Side-chain replacements in a minibinder against YjcQ

The starting design was a 73-residue minibinder that laid two helices against its target, the YjcQ protein. Nothing was measured in a lab: both the structures and the verdicts came from computational prediction.

Target sequence: MSNNDFFTVAYKILSYLKFCYENGQTPDPNVLNADTFNVSKVQFGNTLEMLADHGYISGIQFHSTKMGKTYSSLLDLKITIEGLQYLAENSMMKKAYRIFKEVKDWLPLV

Starting binder: SEEEEREIRQHFIFAKELALVLIKKSKKSENAKQFGKAFAQDDAEAFEAAAEMGSENAGEYAREMRRLGKLLN

Structure prediction before any mutation:
């Protein structure tokens, strides 16, 4: 299932957190959960941990329990400047520009 | 090229998937509604840019993303 890879899920999560940042809103638990991003709860938690470890998000703590790893409330979860830079580099608009650059290389300048 | 069209299509597939989930959740969450609308609009604009730059299929993707965004109104 190709839509569940880390980079796709990470992009969706960061896009949501960017929206929250831009609109001065705290993350909504009904949106910021595994179901929204079509992943297991384990994969969702692992993705959050990797984003936090790379400095793309902040405001989350991870805890080991007898039942496995858990994490703190996501209400304080925030995208960092590093996360915003990642989105800028991987945005759909950036992909469109790469396509235009290739077409331009084959077409005469007009 | 086929490679460029495949990348655009893959992005459309994941963007549509998220938009559909947000449409469902918008019934219980204004935050989901507002995010879904912004997300669908941003992707539609990007697909329109790709279509203007020569993508065969991005125009269709843009129209679908705008249709999904209207369901969030």
């Amino acid at each position: 299932m190709s839509n569940n890879d880390f980079f796709t899920v990470a992009y969706k999560i960061l896009s949501y957190l960017k929206f929250c940042y831009e609109n001065g809103q705290t993350p909504d638990p009904n949106v910021l959960n595994a179901d929204t991003f079509n992943v297991s709860k384990v994969q969702f938690g692992n993705t959050l941990e990797m984003l936090a470890d790379h400095g793309y998000i902040s405001g989350i703590q991870f805890h080991s329990t007898k039942m496995g790893k858990t994490y703190s409330s996501l209400l304080d979860l925030k995208i960092t400047i590093e996360g915003l830079q990642y989105l800028a580099e991987n945005s759909m608009m950036k992909k469109a520009y790469r396509i235009f650059k290739e077409v331009k290389d084959w077409l005469p300048l007009v | 090229s086929e490679e460029e069209e495949r990348e655009i299509r893959q992005h459309f597939i994941f963007a549509k998937e998220l938009a559909l989930v947000l449409i469902k959740k918008s019934k219980k969450s204004e935050n989901a509604k507002q995010f879904g609308k912004a997300f669908a609009q941003d992707d539609a604009e990007a697909f329109e840019a790709a279509a203007e730059m020569g993508s065969e299929n991005a125009g269709e993707y843009a129209r679908e993303m705008r249709r999904l965004g209207k369901l969030l109104n």

Along binder helix 1, Glu4, Ile8 and His11 met a hydrophobic stretch of the target made up of Ile99, Met92 and Tyr11. Binder Phe14, Glu17 and Leu18 gathered around target Lys12, and binder Lys25 reached a polar cluster running from target Asn30 to Thr36. In helix 2, Asn31, Gln34, Phe35 and Ala38 covered the area around target Tyr16 and Phe19, while binder Ala46, Phe47 and Met53 lay along the target helix carrying Met92, Met93, Ala96 and Phe100. Each variant made one replacement in the current lead, initially this design.

1. Taken on its own, E7L appeared neutral for predicted binding. Glu7, in binder helix 1, had no steady partner, whereas leucine settled against target Met92. Leucine and methionine are a reasonable hydrophobic pairing, but that contact made no clear difference, and the starting design remained the current lead.

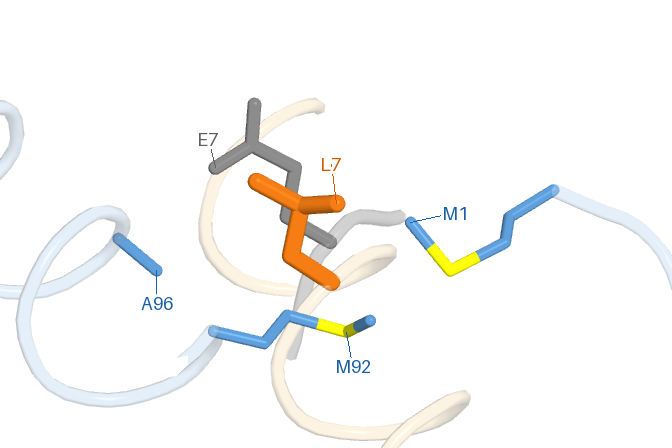
E7L, with the old side chain in gray, the new one in orange and target Met1, Met92 and Ala96 in blue. Only one of the repeated predictions is pictured each time, with dashes for its possible hydrogen bonds; the discussion ignores those that don't recur across predictions.

2. The prediction for K25G suggested far poorer binding. Binder Lys25 had hydrogen-bonded to target Asn33, Thr36 and the Asn30 backbone, formed a salt bridge with Asp35 and leaned on Thr36. Glycine kept none of this, and contacts also shifted around binder Phe14 and Glu17. Losing the polar network is the likely cause, perhaps compounded by glycine's low helix propensity. Lysine stayed.

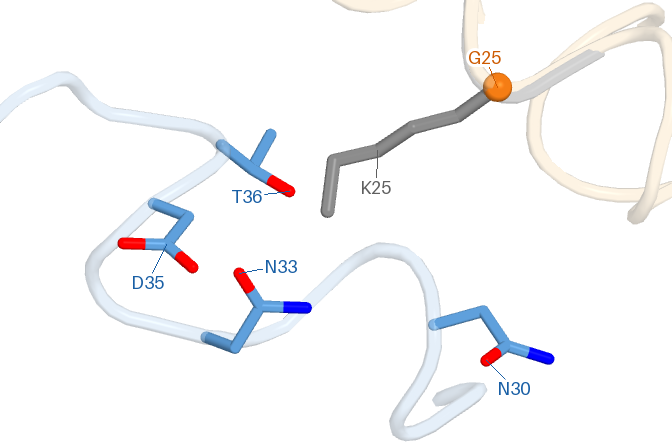
K25G beside target Asn30, Asn33, Asp35 and Thr36.

3. E4A was a probable improvement in modelled binding. Near the start of binder helix 1, glutamate had rested on target Ile99, and alanine sat against Phe100 instead. A small, helix-friendly nonpolar residue plausibly suited this greasy surface better than a carboxylate, which prefers to stay hydrated. This variant became the current lead.

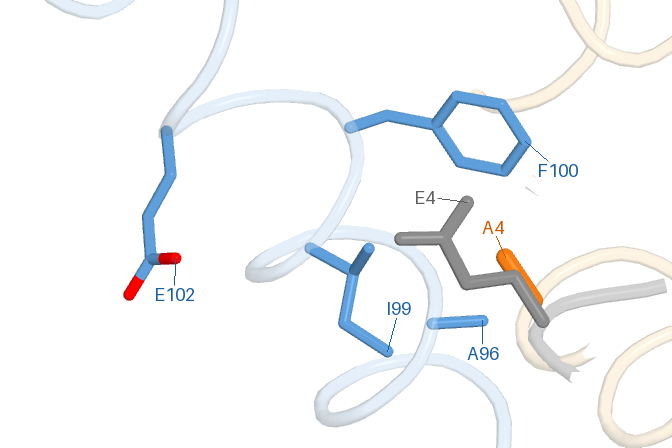
E4A with target Ala96, Ile99, Phe100 and Glu102.

4. Versus the current lead, the K25R variant was predicted to be the weaker binder. Arginine kept the hydrogen bonds to target Thr36 and the Asn30 backbone, but lost the Asn33 bond, the Asp35 salt bridge and the packing against Thr36. Binder Ala46 also came off target Met93. Positive charge alone seemed insufficient, perhaps because the broad guanidinium group fitted the cluster less well than lysine's compact amine. Lys25 was retained.

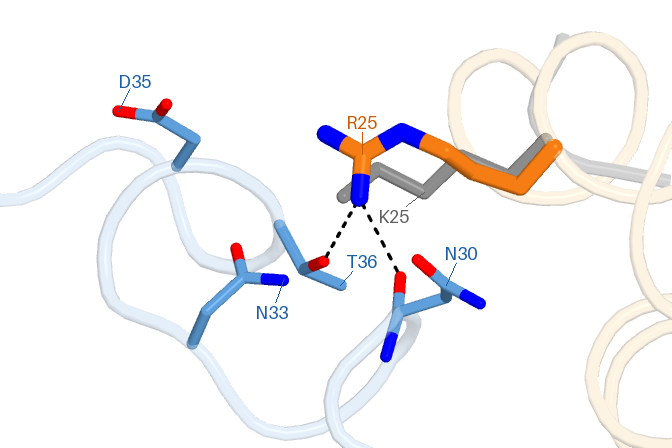
K25R among target Asn30, Asn33, Asp35 and Thr36.

5. In the A46S variant, predicted recognition of the target was intact. Ala46 in binder helix 2 had nestled against target Met93, which the more polar serine only grazed. Loosening this small contact apparently cost little, and the current lead kept alanine.

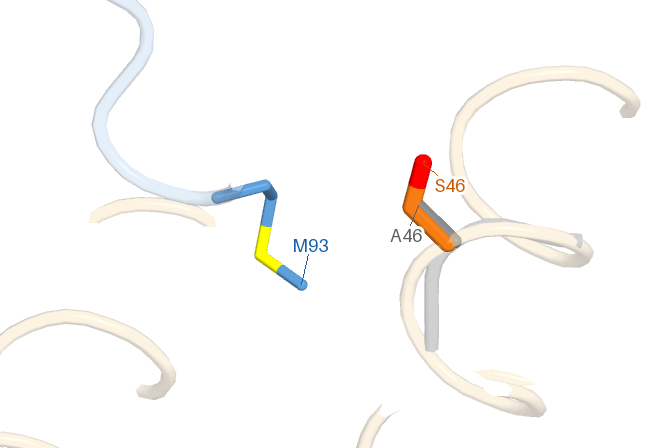
A46S next to target Met93.

6. By itself, S1T appeared to disfavor binding in the prediction. The binder's N-terminal serine had only brushed target Phe100, and threonine made similarly faint contact with Ile99, Phe100 and Val103. These marginal contacts did not explain the drop. Serine stayed.

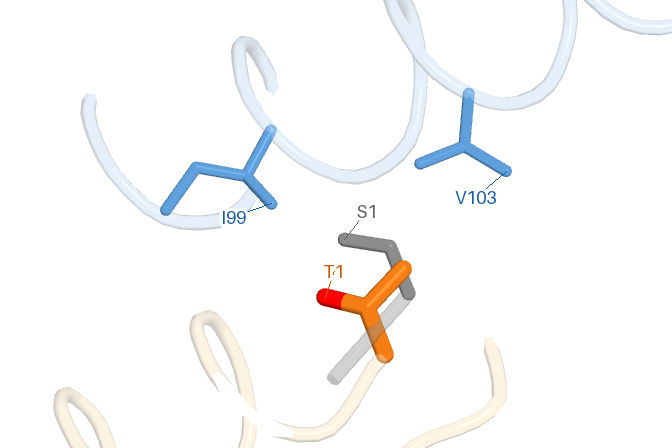
S1T near target Ile99 and Val103.

7. Modelling S1V suggested poorer binding to the target. Valine traded serine's glancing contact with target Phe100 for real packing against Val103. Binder Glu3 also gained a salt bridge to target Lys95, and binder Ala4 and Glu7 met target Ala96 and Lys95, respectively. Added contacts therefore did not guarantee a better result. Threonine and valine are both beta-branched, so this terminus may dislike that shape. Valine was not kept.

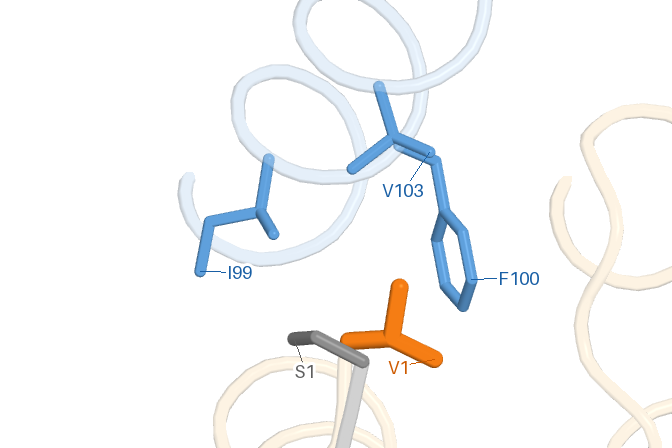
S1V with target Ile99, Phe100 and Val103.

8. M53E came out as a probable wash for predicted binding. In the current lead, Met53 of binder helix 2 lay across target Tyr97, Phe100 and Lys101, while glutamate contacted Met93 instead. The methionine's packing looked substantial but was apparently replaceable. With nothing gained, Met53 stayed.

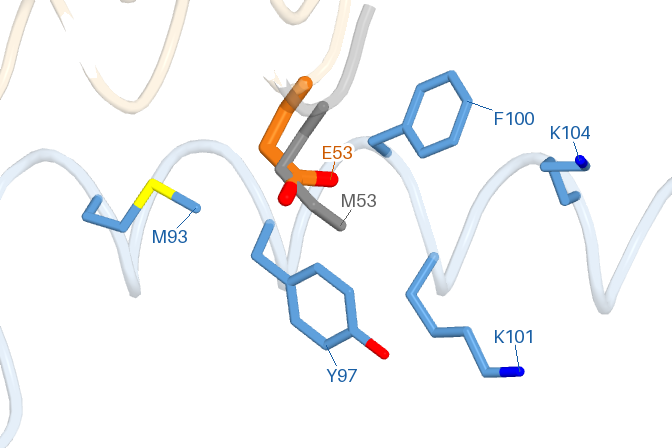
M53E with target Met93, Tyr97, Phe100, Lys101 and Lys104.

9. Against the current lead, the Q34R variant was expected to bind about equally well. At this helix 2 position, both glutamine and arginine rested on target Phe19. Either can offer methylene groups to an aromatic ring, which may be why the added charge mattered little. Glutamine was retained.

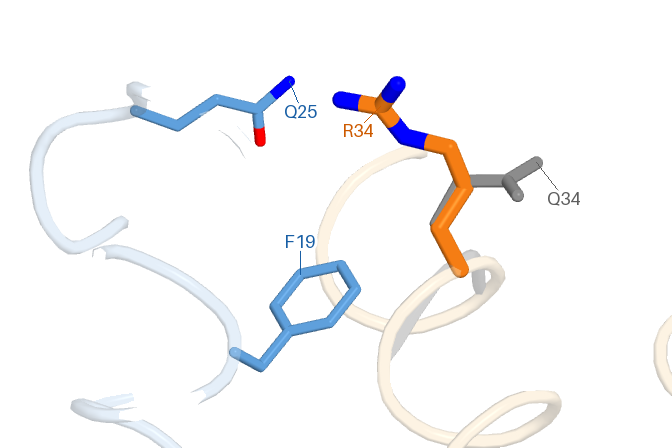
Q34R beside target Phe19 and Gln25.

10. With E7L, now added to the design carrying E4A, predicted recognition of the target was better. Glu7 had only skimmed target Met92 and Ala96, whereas leucine packed against both and against Lys95. Binder Ala4 also reached target Ala96, binder Gln10 met target Met92, and binder Ala46 gained a backbone hydrogen bond to target Tyr97. The same replacement had been neutral in variant 1, and the two backgrounds differed only at position 4. Alanine there, about one helical turn away, may have let leucine seat more fully. The design with E4A and E7L became the current lead.

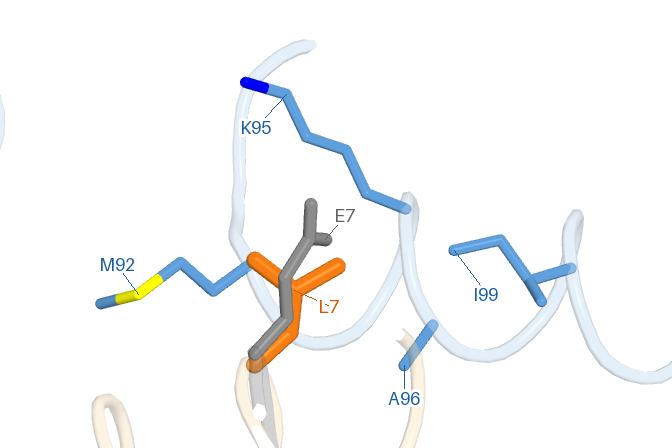
E7L with target Met92, Lys95, Ala96 and Ile99.

11. Taken alone, A49F appeared to leave computed binding where it was. Ala49 in binder helix 2 had scarcely reached target Tyr97, and phenylalanine closed the gap to lie against it. There was evidently room for a ring but no clear reward, so alanine stayed.

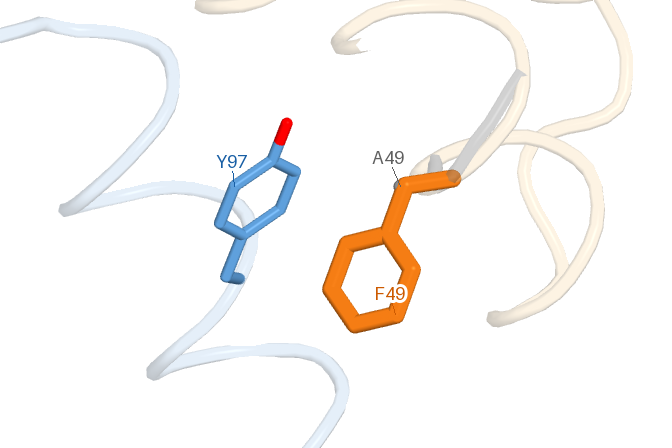
A49F next to target Tyr97.

12. The calculation for E3K suggested unchanged binding. Early in binder helix 1, glutamate and lysine each leaned on target Ile99. Tolerance of a charge reversal suggests that the contact relied on the aliphatic part of the side chain. The current lead kept Glu3.

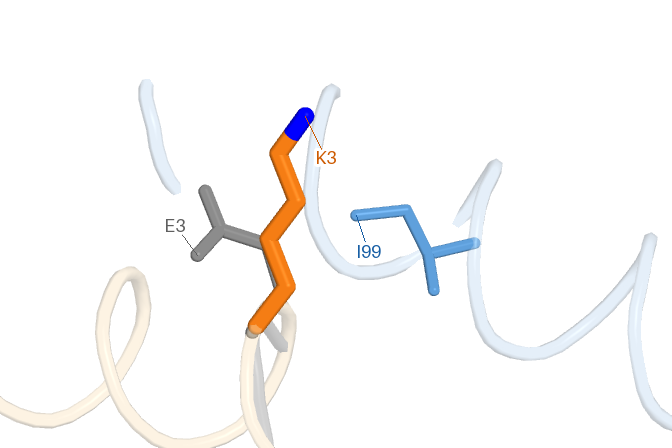
E3K beside target Ile99.

13. F14M was a probable gain in predicted affinity. In the middle of binder helix 1, phenylalanine had contacted target Thr8, Tyr11, Lys12 and Met92. Methionine kept all but Met92, so the contacts alone did not account for the improvement. A flexible hydrophobic chain may have fitted this surface more comfortably than a rigid ring. F14M joined E4A and E7L in the current lead.

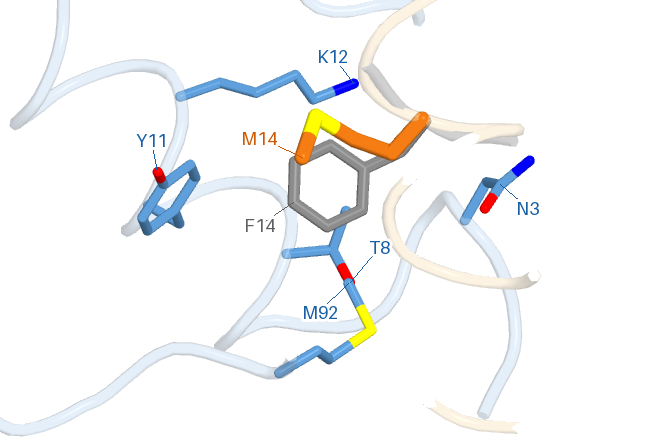
F14M with target Asn3, Thr8, Tyr11, Lys12 and Met92.

14. Compared with the current lead, the Q10E variant was modelled as an equally good binder. Gln10 in binder helix 1 now lay against target Met1, and the similarly sized glutamate lay against Met92. One methionine contact replaced another, with no salt bridge for the new charge. Glutamine stayed.

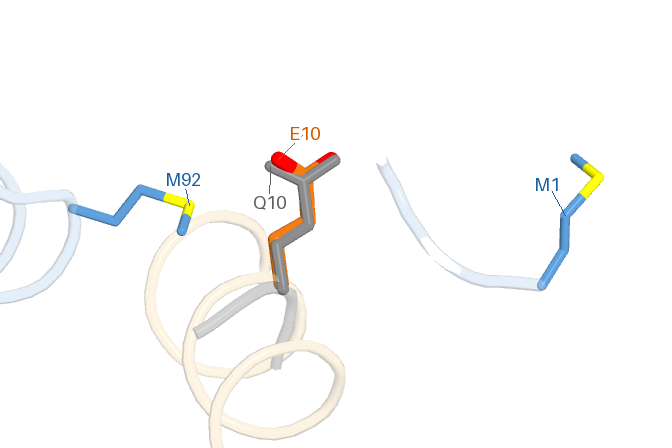
Q10E with target Met1 and Met92.

15. In the I13H variant, computed recognition of the target held steady. Both isoleucine and histidine made only passing contact with target Asn3. This helix 1 position seemed too peripheral for the change in polarity to matter, and the replacement was not carried forward.

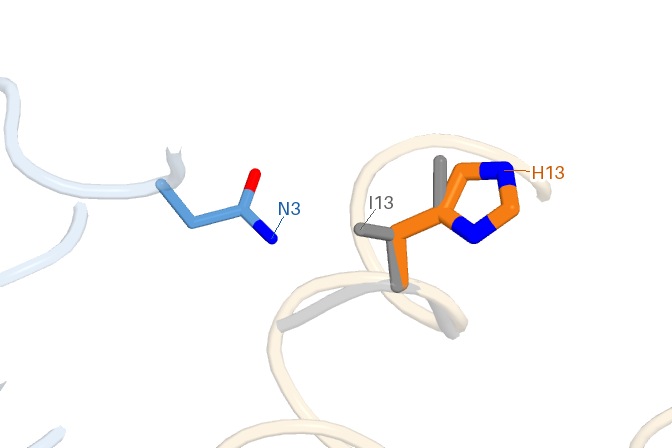
I13H near target Asn3.

16. On its own, E17I appeared neutral for modelled binding. Glu17 in binder helix 1 had formed a salt bridge with target Lys12 and a hydrogen bond with Asn38. Isoleucine gave up both and rested on target Asn3. The new packing may have compensated, or the polar pairs may have been worth little in competition with water. Glutamate was kept.

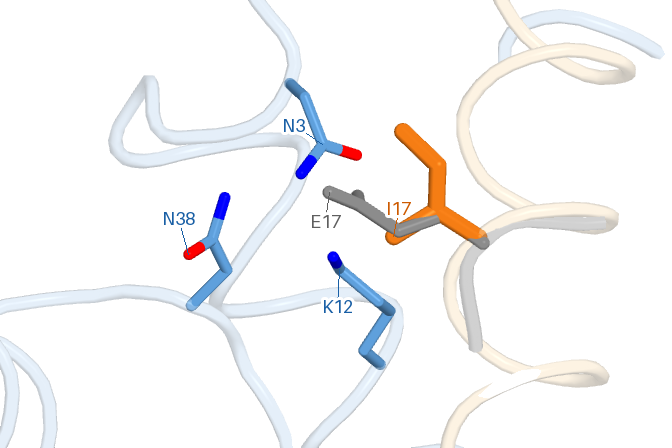
E17I with target Asn3, Lys12 and Asn38.

17. The prediction for V21H pointed to unchanged binding. Val21 in binder helix 1 had sat against target Thr36. Histidine preserved that contact, reached Asn38 and hydrogen-bonded to the Asp35 backbone, while binder Leu18 picked up target Phe37. The cost of desolvating histidine may have offset these additions. Valine stayed.

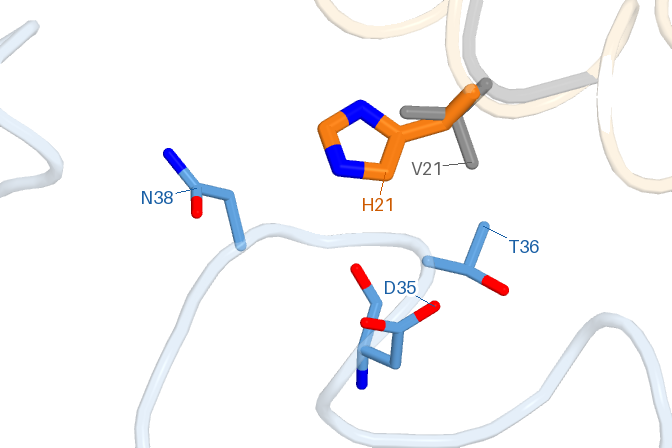
V21H beside target Asp35, Thr36 and Asn38.

18. S55L was a probable wash in computed binding. From a binder loop, serine and leucine both contacted target Phe100, but with leucine present, binder Ile8 lost its hold on target Ala96 and Phe100. The larger residue may simply have competed for the same surface. Serine was retained.

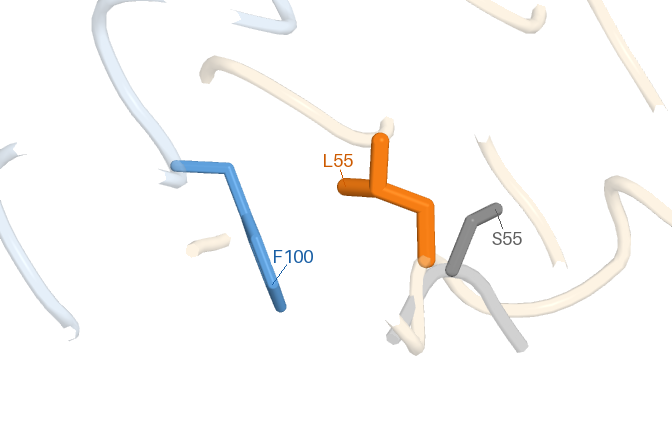
S55L next to target Phe100.

The best design overall was variant 13, carrying E4A, E7L and F14M. Its predicted binding was far better than that of the starting design, and its interface was modelled with confidence.

Final binder: SEEAERLIRQHFIMAKELALVLIKKSKKSENAKQFGKAFAQDDAEAFEAAAEMGSENAGEYAREMRRLGKLLN

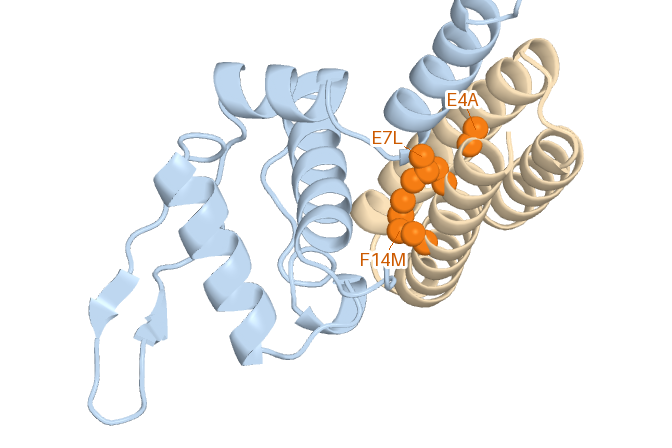
The whole final complex, with the target in pale blue, the binder in pale orange and the side chains that differ from the start as orange spheres.

For a binder to this face of YjcQ, the predictions favored lysine at position 25, where it engaged target Asn30, Asn33, Asp35 and Thr36. They also favored nonpolar residues against the target helix from Met92 to Phe100: a small alanine at binder position 4 and a leucine at 7, which helped only once that alanine was present. At binder position 14, flexible methionine was preferred to phenylalanine over target Thr8, Tyr11 and Lys12.

Binder His11 against target Tyr11, and binder Asn31 and Phe35 around target Tyr16, featured in both the starting and final interfaces, but were never varied, so their importance was untested. Binder positions 3, 10, 13, 17, 21, 34, 46, 49, 53 and 55 each tolerated the one alternative tried without clear benefit, even when it added contacts. The predictions argued against beta-branched threonine or valine in place of binder Ser1, and against giving up Lys25 for arginine or, above all, glycine.